Designing a minibinder against the phosphocarrier protein HPr

The target was the phosphocarrier protein HPr from Bacillota.

Target sequence: MQQFFYTVKDENGLHARPAGLLTQCAKACSSDIRIVKGEKSADAKRLFSVMALGVAVRDEIAFQIEGPDEEADCAKLKSFCEENF

Starting binder sequence: SRLSADFFRQEGGPDPNGSRALRAFRRRYPDVDESEFELLERLWLRLLPLFSDDELRRAAVPMGRAAAEALREGADEETIFERVRAAARRRLGR

The two are predicted to dock like this:
């Protein structure tokens, strides 16, 4: 399992637009990807589940990536977050 | 009850990422199954470039109603998309 933390920079948090971009990136990954905020978690490949987390600007979330390609997928997700949120 | 409290918050309260609107939709239309919900996720991704974030928040309820009604009628994906987009335009005066 790979894990990293990310603090959201988007003024409107992880709303439909950035969540949609994240979901598309996650769907391209072979790994299982979960996003964790406090006690809640969501499958990163499911747009409405990601939106339901209620991630606001400056919230810290954790990505948990598990699979045969988890190291490569983790690197892709880190770069994607920095470029888009 | 908690349902009543949650229901009354959506007019004036913050919902920056749409999580309350999604919960309200699931309560209002509990018979939308998982495959239909996945279809709605695809349509939402197609709608994002057509509207601003504020417009999507303002039109979410009529968009959800149009989606649920079109699903119940057995409409295909493109017809559902067109009806949801039209509902948004009507709400926004566009």
């Amino acid at each position: 399992m790979q894990q990293f933390f990310y603090t959201v920079k988007d003024e409107n948090g992880l709303h439909a637009r950035p969540a949609g971009l994240l979901t598309q990136c996650a769907k391209a990954c072979s790994s299982d990807i979960r996003i964790v905020k406090g006690e809640k978690s969501a499958d990163a490949k499911r747009l409405f589940s990601v939106m339901a987390l209620g991630v606001a600007v400056r919230d810290e979330i954790a990505f948990q990536i598990e699979g045969p390609d988890e190291e490569a997928d983790c690197a892709k997700l880190k770069s994607f977050c920095e470029e888009n949120f | 009850s908690r349902l009543s409290a949650d229901f009354f918050r959506q007019e004036g309260g913050p919902d920056p990422n749409g999580s309350r609107a999604l919960r309200a939709f699931r309560r209002r239309y509990p018979d939308v199954d998982e495959s239909e919900f996945e279809l709605l996720e695809r349509l939402w991704l197609r709608l994002l470039p057509l509207f601003s974030d504020d417009e999507l928040r303002r039109a979410a309820v009529p968009m959800g109603r149009a989606a649920a009604e079109a699903l119940r009628e057995g409409a295909d994906e493109e017809t559902i998309f067109e009806r949801v987009r039209a509902a948004a335009r009507r709400r926004l005066g566009r």

All structures and effects here were computed by modelling and comparing complexes, and none was measured.

The first variant changed the binder's Phe37 to Leu, Leu40 to Tyr, Leu48 to Val and Asp53 to Val, and predicted affinity fell sharply. Phe37 and Leu40 had rested against the target's Phe48, while Leu48 and Asp53 had held its Arg17, one by packing and a backbone hydrogen bond, the other by a salt bridge. Valine cannot pair with that charge, but no reliable pose emerged to show what mattered. The starting sequence remained the working design.

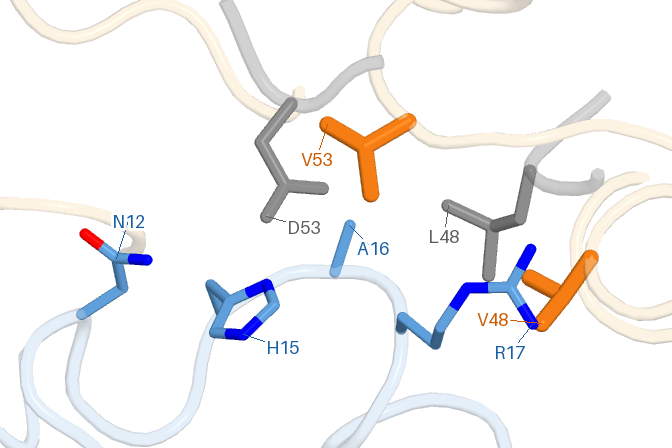
Leu48 to Val and Asp53 to Val near the target's His15, Ala16 and Arg17, with old side chains gray, new ones orange and target residues blue. In every panel, a dashed line is a polar contact in that particular model; only those that persist from model to model count as bonds in the text.

The variant with Leu22 to Ala, Glu38 to Thr and Leu45 to Val was predicted to associate far less readily. The leucines had covered the target's Phe48, Gly20 and Leu47, and Glu38 had paired with its Arg46. All three replacements were shorter, so lost reach was a plausible cause, though the complex could not be modelled with confidence.

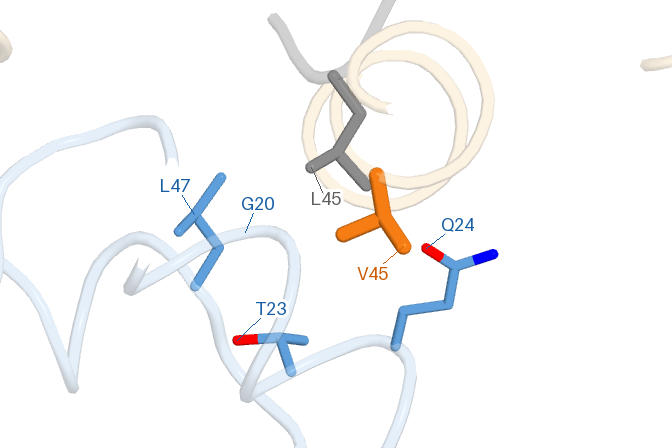
Leu45 to Val beside the target's Gly20, Gln24 and Leu47.

With Leu40 to Trp, Leu48 to Ile and Asp53 to Leu, predicted recognition of HPr was poorer, and the placement was uncertain. Leucine removed the charge facing the target's Arg17, and isoleucine, which branches close to the backbone, may have suited the third helix less well.

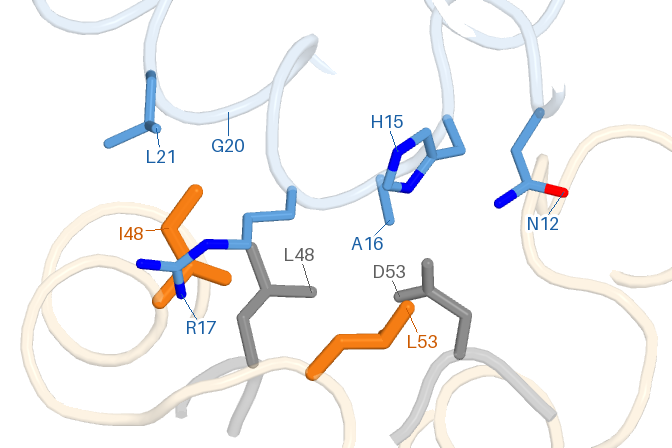
Leu48 to Ile and Asp53 to Leu around the target's Ala16 and Arg17.

When Leu22 to Met, Leu48 to Arg and Asp53 to Trp went into the working design, predicted binding declined steeply. No dependable pose was found. Adding a positive charge near the target's Arg17 while removing its acidic partner could have replaced attraction with repulsion.

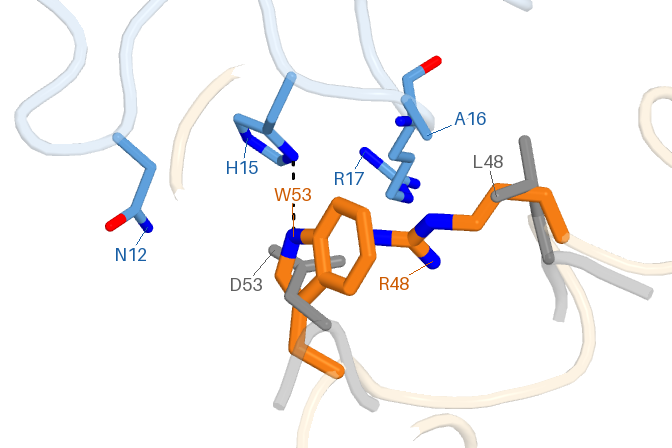
Leu48 to Arg and Asp53 to Trp near the target's His15 and Arg17.

Under Ser19 to Asp, Glu38 to Met, Pro49 to Lys and Asp53 to Glu, computed affinity dropped a long way and the pose was unresolved. Position 53 stayed acidic, but the partner for the target's Arg46 at position 38 was gone. Ser19 had lain against the target's Ala52, perhaps an awkward place for a charge, while Pro49 had only grazed Arg17.

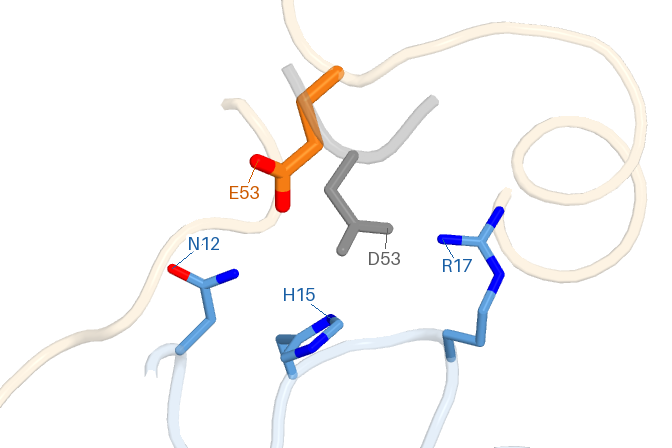
Asp53 to Glu, overlaid on the earlier pose, with the target's Asn12, His15 and Arg17.

A variant carrying Glu41 to Gln, Pro49 to Trp and Phe51 to Trp was expected to associate much more weakly. Glu41, in the third helix, had packed along the target's Arg46, Leu47 and Phe48, pairing with the arginine and hydrogen bonding to the Phe48 backbone. Glutamine keeps that shape without the charge, but with no trustworthy pose, the two bulky tryptophans were also suspects.

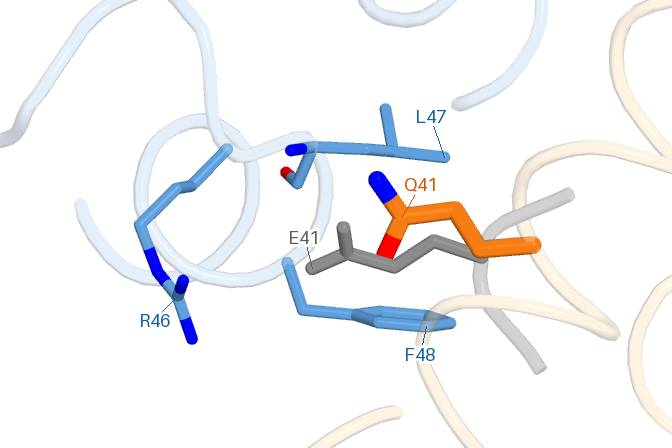
Glu41 to Gln beside the target's Arg46, Leu47 and Phe48.

In the variant with Pro16 to Asp, Asn17 to Tyr and Glu41 to Ile, modelled recognition was far poorer, with no settled placement. The binder's loop residue Asn17 had nestled against the target's His15 and Gly54 and hydrogen bonded to the Val55 backbone. Tyrosine may have been too large there, and isoleucine could make neither of Glu41's polar bonds.

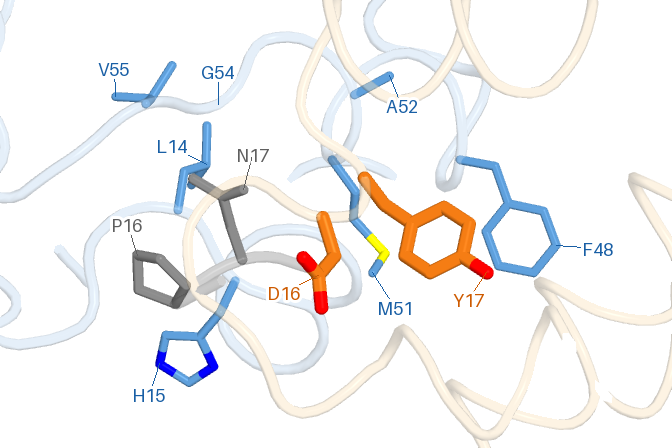
Asn17 to Tyr and Pro16 to Asp, overlaid on the earlier pose, near the target's His15, Gly54 and Val55.

Introducing Leu22 to Val, Glu38 to Asp, Leu40 to Gln and Asp53 to Lys greatly weakened predicted binding. The pose was unreliable, but the chemistry suggested less hydrophobic cover for the target's Phe48 from positions 22 and 40, and a like charge facing its Arg17.

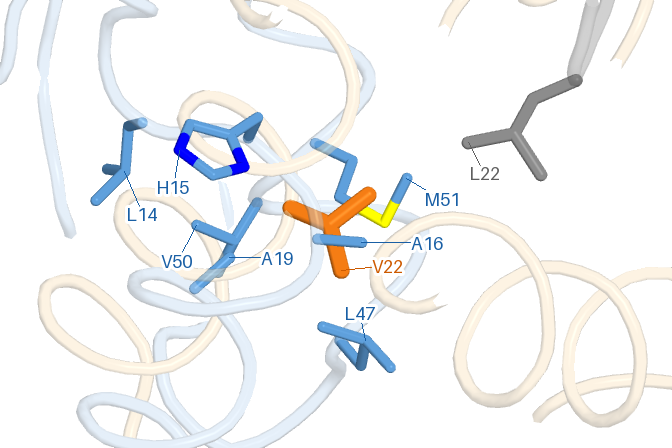
Leu22 to Val, overlaid on the earlier pose, with the target's Leu47, Val50 and Met51.

Under Phe37 to Met, Trp44 to Tyr and Ala60 to Leu, predicted affinity rose. Met37 kept the contact with the target's Phe48. Trp44 had touched Leu47 and Phe48, and Tyr44 reached Ala16 and Met51 as well, so the smaller ring may have settled better into this hydrophobic patch. Leu60 made no lasting contact with HPr. No change was tested alone, and all three entered the working design.

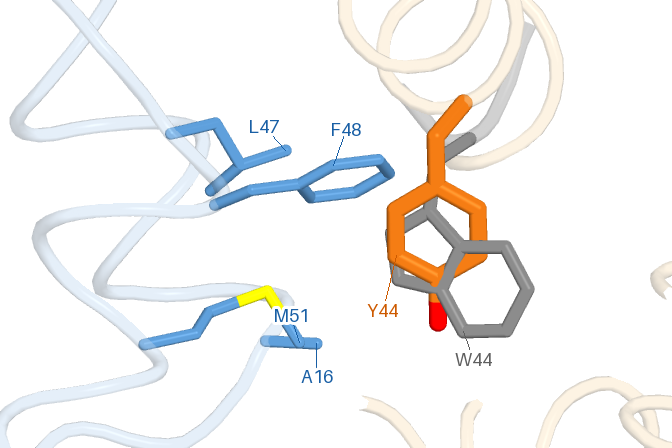
Trp44 to Tyr among the target's Ala16, Leu47, Phe48 and Met51.

The variant with Glu34 to Leu, Tyr44 to Leu and Leu48 to Tyr was predicted to associate far less readily than this new working design. Of Tyr44's target partners, Leu44 kept only Leu47. Tyr48 retained the backbone bond to Arg17, packed against Arg17, Gly20 and Leu21, and hydrogen bonded to Gln24, evidently without rescuing the variant. Position 34 only brushed the target's Arg46 either way.

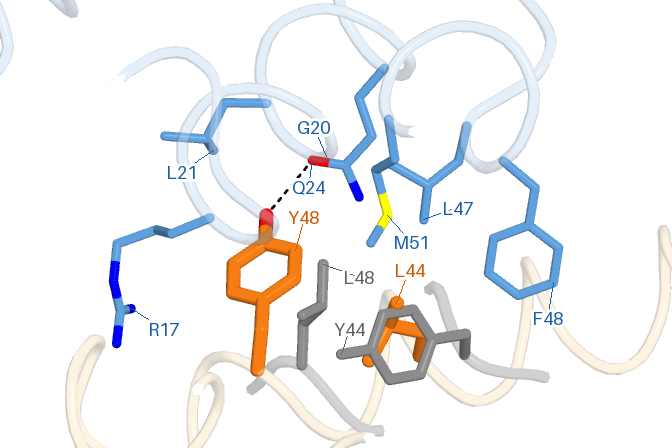
Leu48 to Tyr and Tyr44 to Leu with the target's Arg17, Gln24, Leu47 and Phe48.

With Leu40 to Val, Glu41 to Asp and Tyr44 to Phe, predicted recognition was essentially intact. Val40 still met the target's Phe48, and Asp41 kept the Arg46 salt bridge and the backbone hydrogen bond, though it stopped packing against Phe48. Phe44 touched only Phe48, while the binder's Leu45 picked up the target's Lys27. Tyr44's wider contacts therefore seemed dispensable in this combination. The changes were not kept.

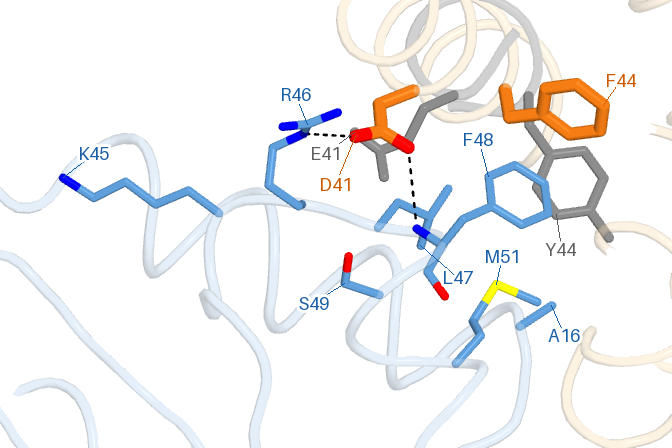
Glu41 to Asp and Tyr44 to Phe near the target's Arg46, Leu47 and Phe48.

When Glu41 to Lys, Leu45 to Gln and Leu56 to Glu were introduced, computed binding fell heavily and no credible pose remained. Lysine would put a positive charge beside the target's Arg46, and glutamine a polar group where Leu45 had covered its Gly20 and Leu47. Leu56 had hardly reached the target.

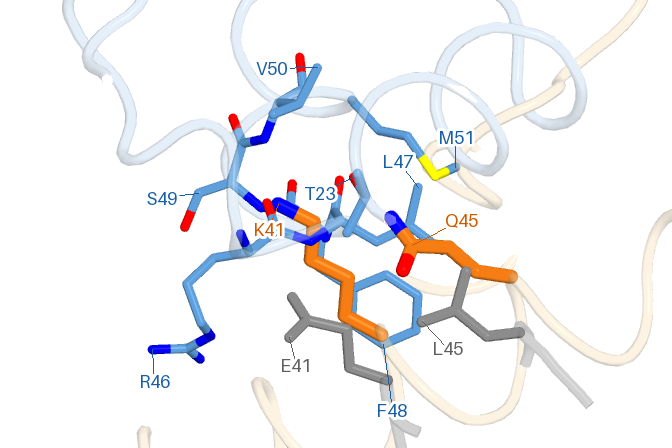
Glu41 to Lys and Leu45 to Gln, overlaid on the earlier pose, by the target's Arg46, Leu47 and Phe48.

Under Pro16 to Ala, Asn17 to Lys and Glu41 to Asp, predicted affinity went down. The binder shifted, and the two loop positions lost their hold on the target's Asn12, His15, Gly54 and Val55. Asp41 hydrogen bonded to the Leu47 and Phe48 backbone but no longer paired with Arg46. Since Asp41 had been tolerated in another combination, the loop changes were the likelier cause.

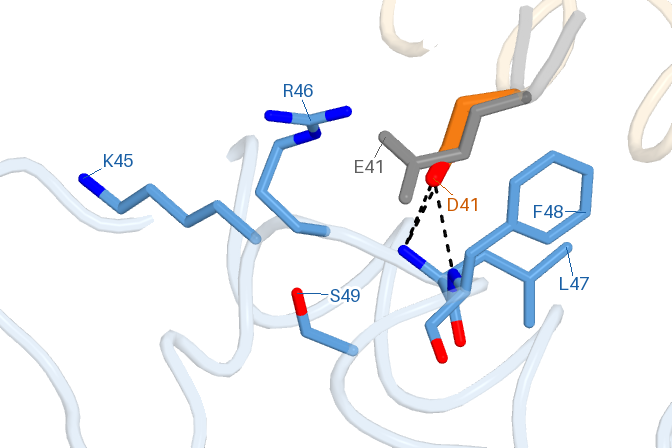
Glu41 to Asp beside the target's Arg46, Leu47 and Phe48.

The variant with Ser52 to Asp, Asp53 to Gln and Leu56 to Lys was expected to associate less readily. Gln53 packed against and hydrogen bonded to the target's His15, but the salt bridge to Arg17 was lost, and Lys56 brought a positive charge near that arginine. Asp52, like the serine, scarcely touched it and apparently offered no substitute.

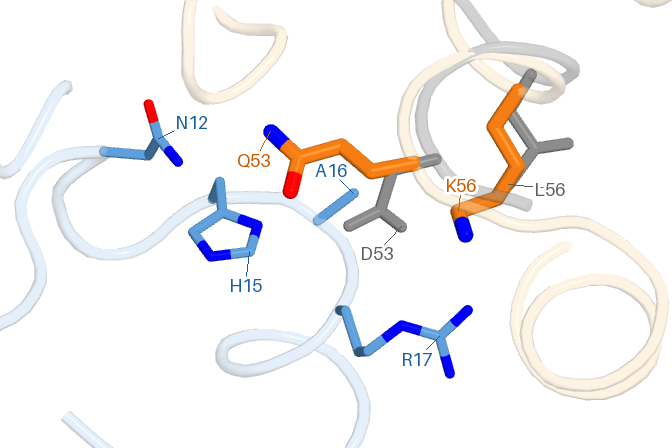
Asp53 to Gln and Leu56 to Lys near the target's His15 and Arg17.

With Pro16 to Leu, Glu41 to Gln, Phe51 to Tyr and Asp53 to Met, modelled recognition was much poorer. The acids pairing with the target's Arg46 and Arg17 were neutralized together, a plausible explanation that the uncertain pose could not confirm.

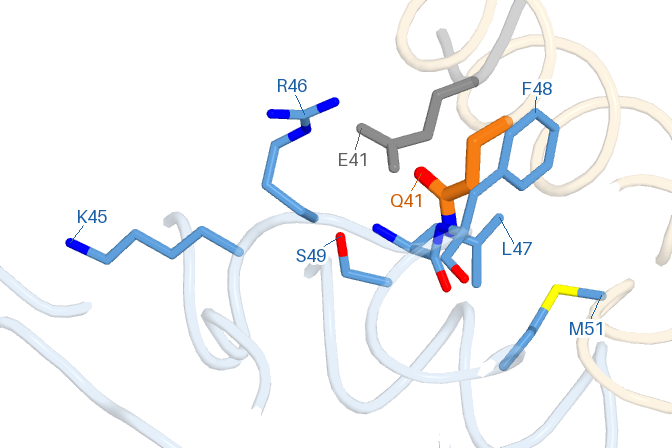
Glu41 to Gln, overlaid on the earlier pose, with the target's Arg46, Leu47 and Phe48.

When Met37 to Tyr, Phe51 to Gln and Ser52 to Asp were introduced, predicted binding declined. Tyr37 still lay against the target's Phe48, Gln51 kept the backbone hydrogen bond to its Arg17, and position 52 stayed peripheral. The contacts did not explain the loss.

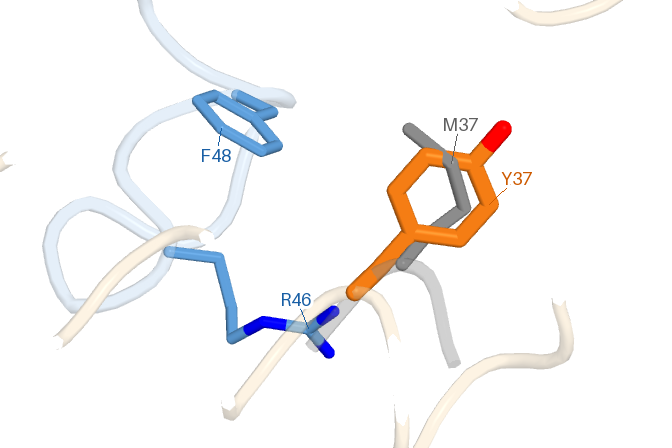
Met37 to Tyr beside the target's Arg46 and Phe48.

Under Ser19 to Ala, Gly64 to Leu, Gly74 to Arg and Arg85 to Leu, computed affinity went up. Ser19 had by then only skimmed the target's Met51, whereas Ala19 packed against Ala52. Leu64, in the fourth helix, reached the target's Phe48, which glycine had not. The binder's Leu22 also gained Met51, and its Arg23 hydrogen bonded to the Ala52 backbone, despite nearing the target's like-charged Lys40. Arg74 and Leu85 made no lasting contact with HPr. Fuller hydrophobic packing probably helped, though no single change could be credited, and all four joined the working design.

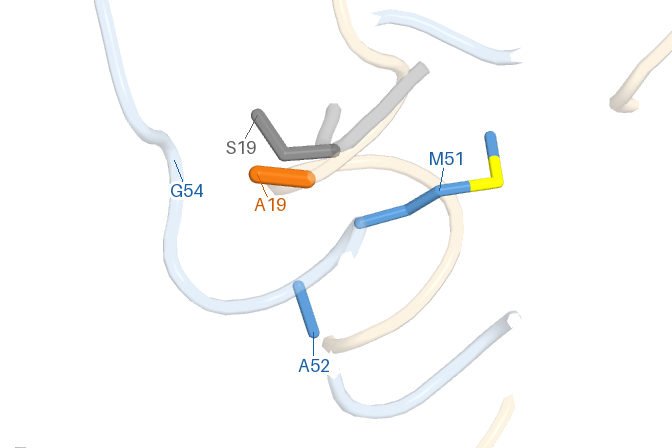
Ser19 to Ala by the target's Met51, Ala52 and Gly54.

The variant with Glu38 to Lys, Glu41 to Tyr and Asp53 to Leu was predicted to associate far less readily, with no convincing pose. It removed two acids beside the target's Arg46, making one positive, along with the acid facing Arg17. The improved packing apparently could not compensate.

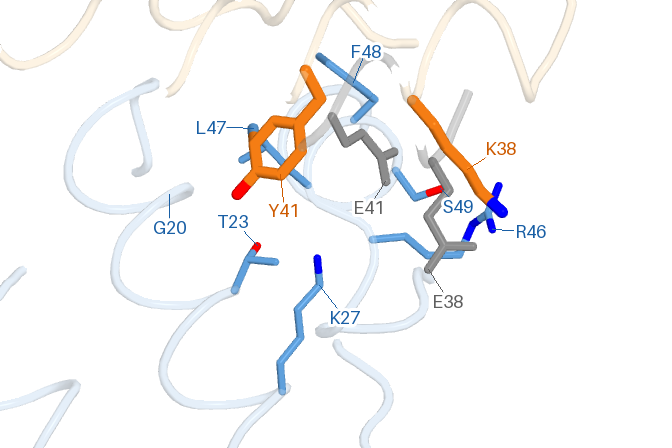
Glu41 to Tyr and Glu38 to Lys near the target's Arg46, Leu47 and Phe48.

With the binder's Leu47 to Ala, Leu48 to Met and Glu82 to Arg, predicted recognition was about the same. Met48 kept the Ala16 contact and the backbone bond to Arg17, and added packing against Arg17 and Gly20. The binder's Pro16 gained the target's Asn12, but Tyr44 lost Leu47 and Leu45 lost Gln24, so gains and losses may have cancelled. Positions 47 and 82 stayed off the interface, and the changes were not kept.

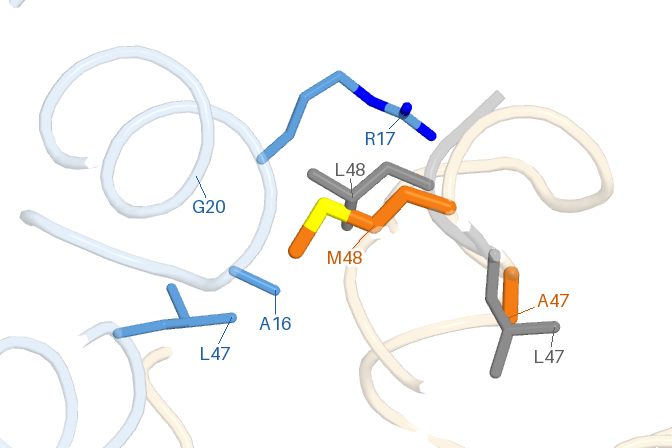
Leu48 to Met and Leu47 to Ala near the target's Ala16, Arg17 and Gly20.

The best design overall therefore carried Ser19 to Ala, Phe37 to Met, Trp44 to Tyr, Ala60 to Leu, Gly64 to Leu, Gly74 to Arg and Arg85 to Leu. It was predicted to bind far better than the starting sequence, with a confidently modelled interface.

Final binder sequence: SRLSADFFRQEGGPDPNGARALRAFRRRYPDVDESEMELLERLYLRLLPLFSDDELRRALVPMLRAAAEALRERADEETIFERVLAAARRRLGR

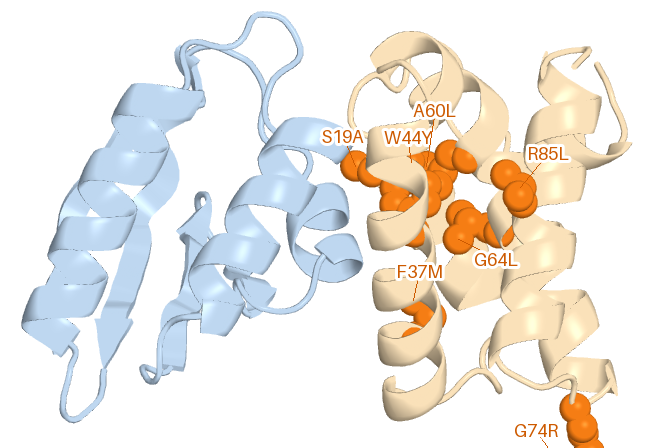
The whole final complex, with the target pale blue, the binder pale orange and side chains that differ from the start as orange spheres.

For this target, the predictions favored hydrophobic cover over HPr's Leu47, Phe48, Met51 and Ala52. The binder supplied it with a small Ala19, aliphatic side chains at 22, 37, 45 and 64, and an aromatic ring at 44, where tyrosine made the widest contacts and phenylalanine was tolerated. Leucine or methionine suited position 48, next to the target's Ala16 and Arg17.

They also favored acids facing the target's two arginines: Glu41, or sometimes aspartate, at Arg46, supported by Glu34 and Glu38, and Asp53 at Arg17. Backbone hydrogen bonds from the binder's positions 48 and 51 to Arg17, and the compact Asn17 bonding to the target's Val55 backbone, completed the interface.

The predictions argued against removing the charge at 41 or 53, placing positive residues near either arginine, shortening Leu22 or Leu45, and putting a large residue at binder position 17. Because every variant combined several changes, these preferences were inferred from patterns and were not established for any single residue.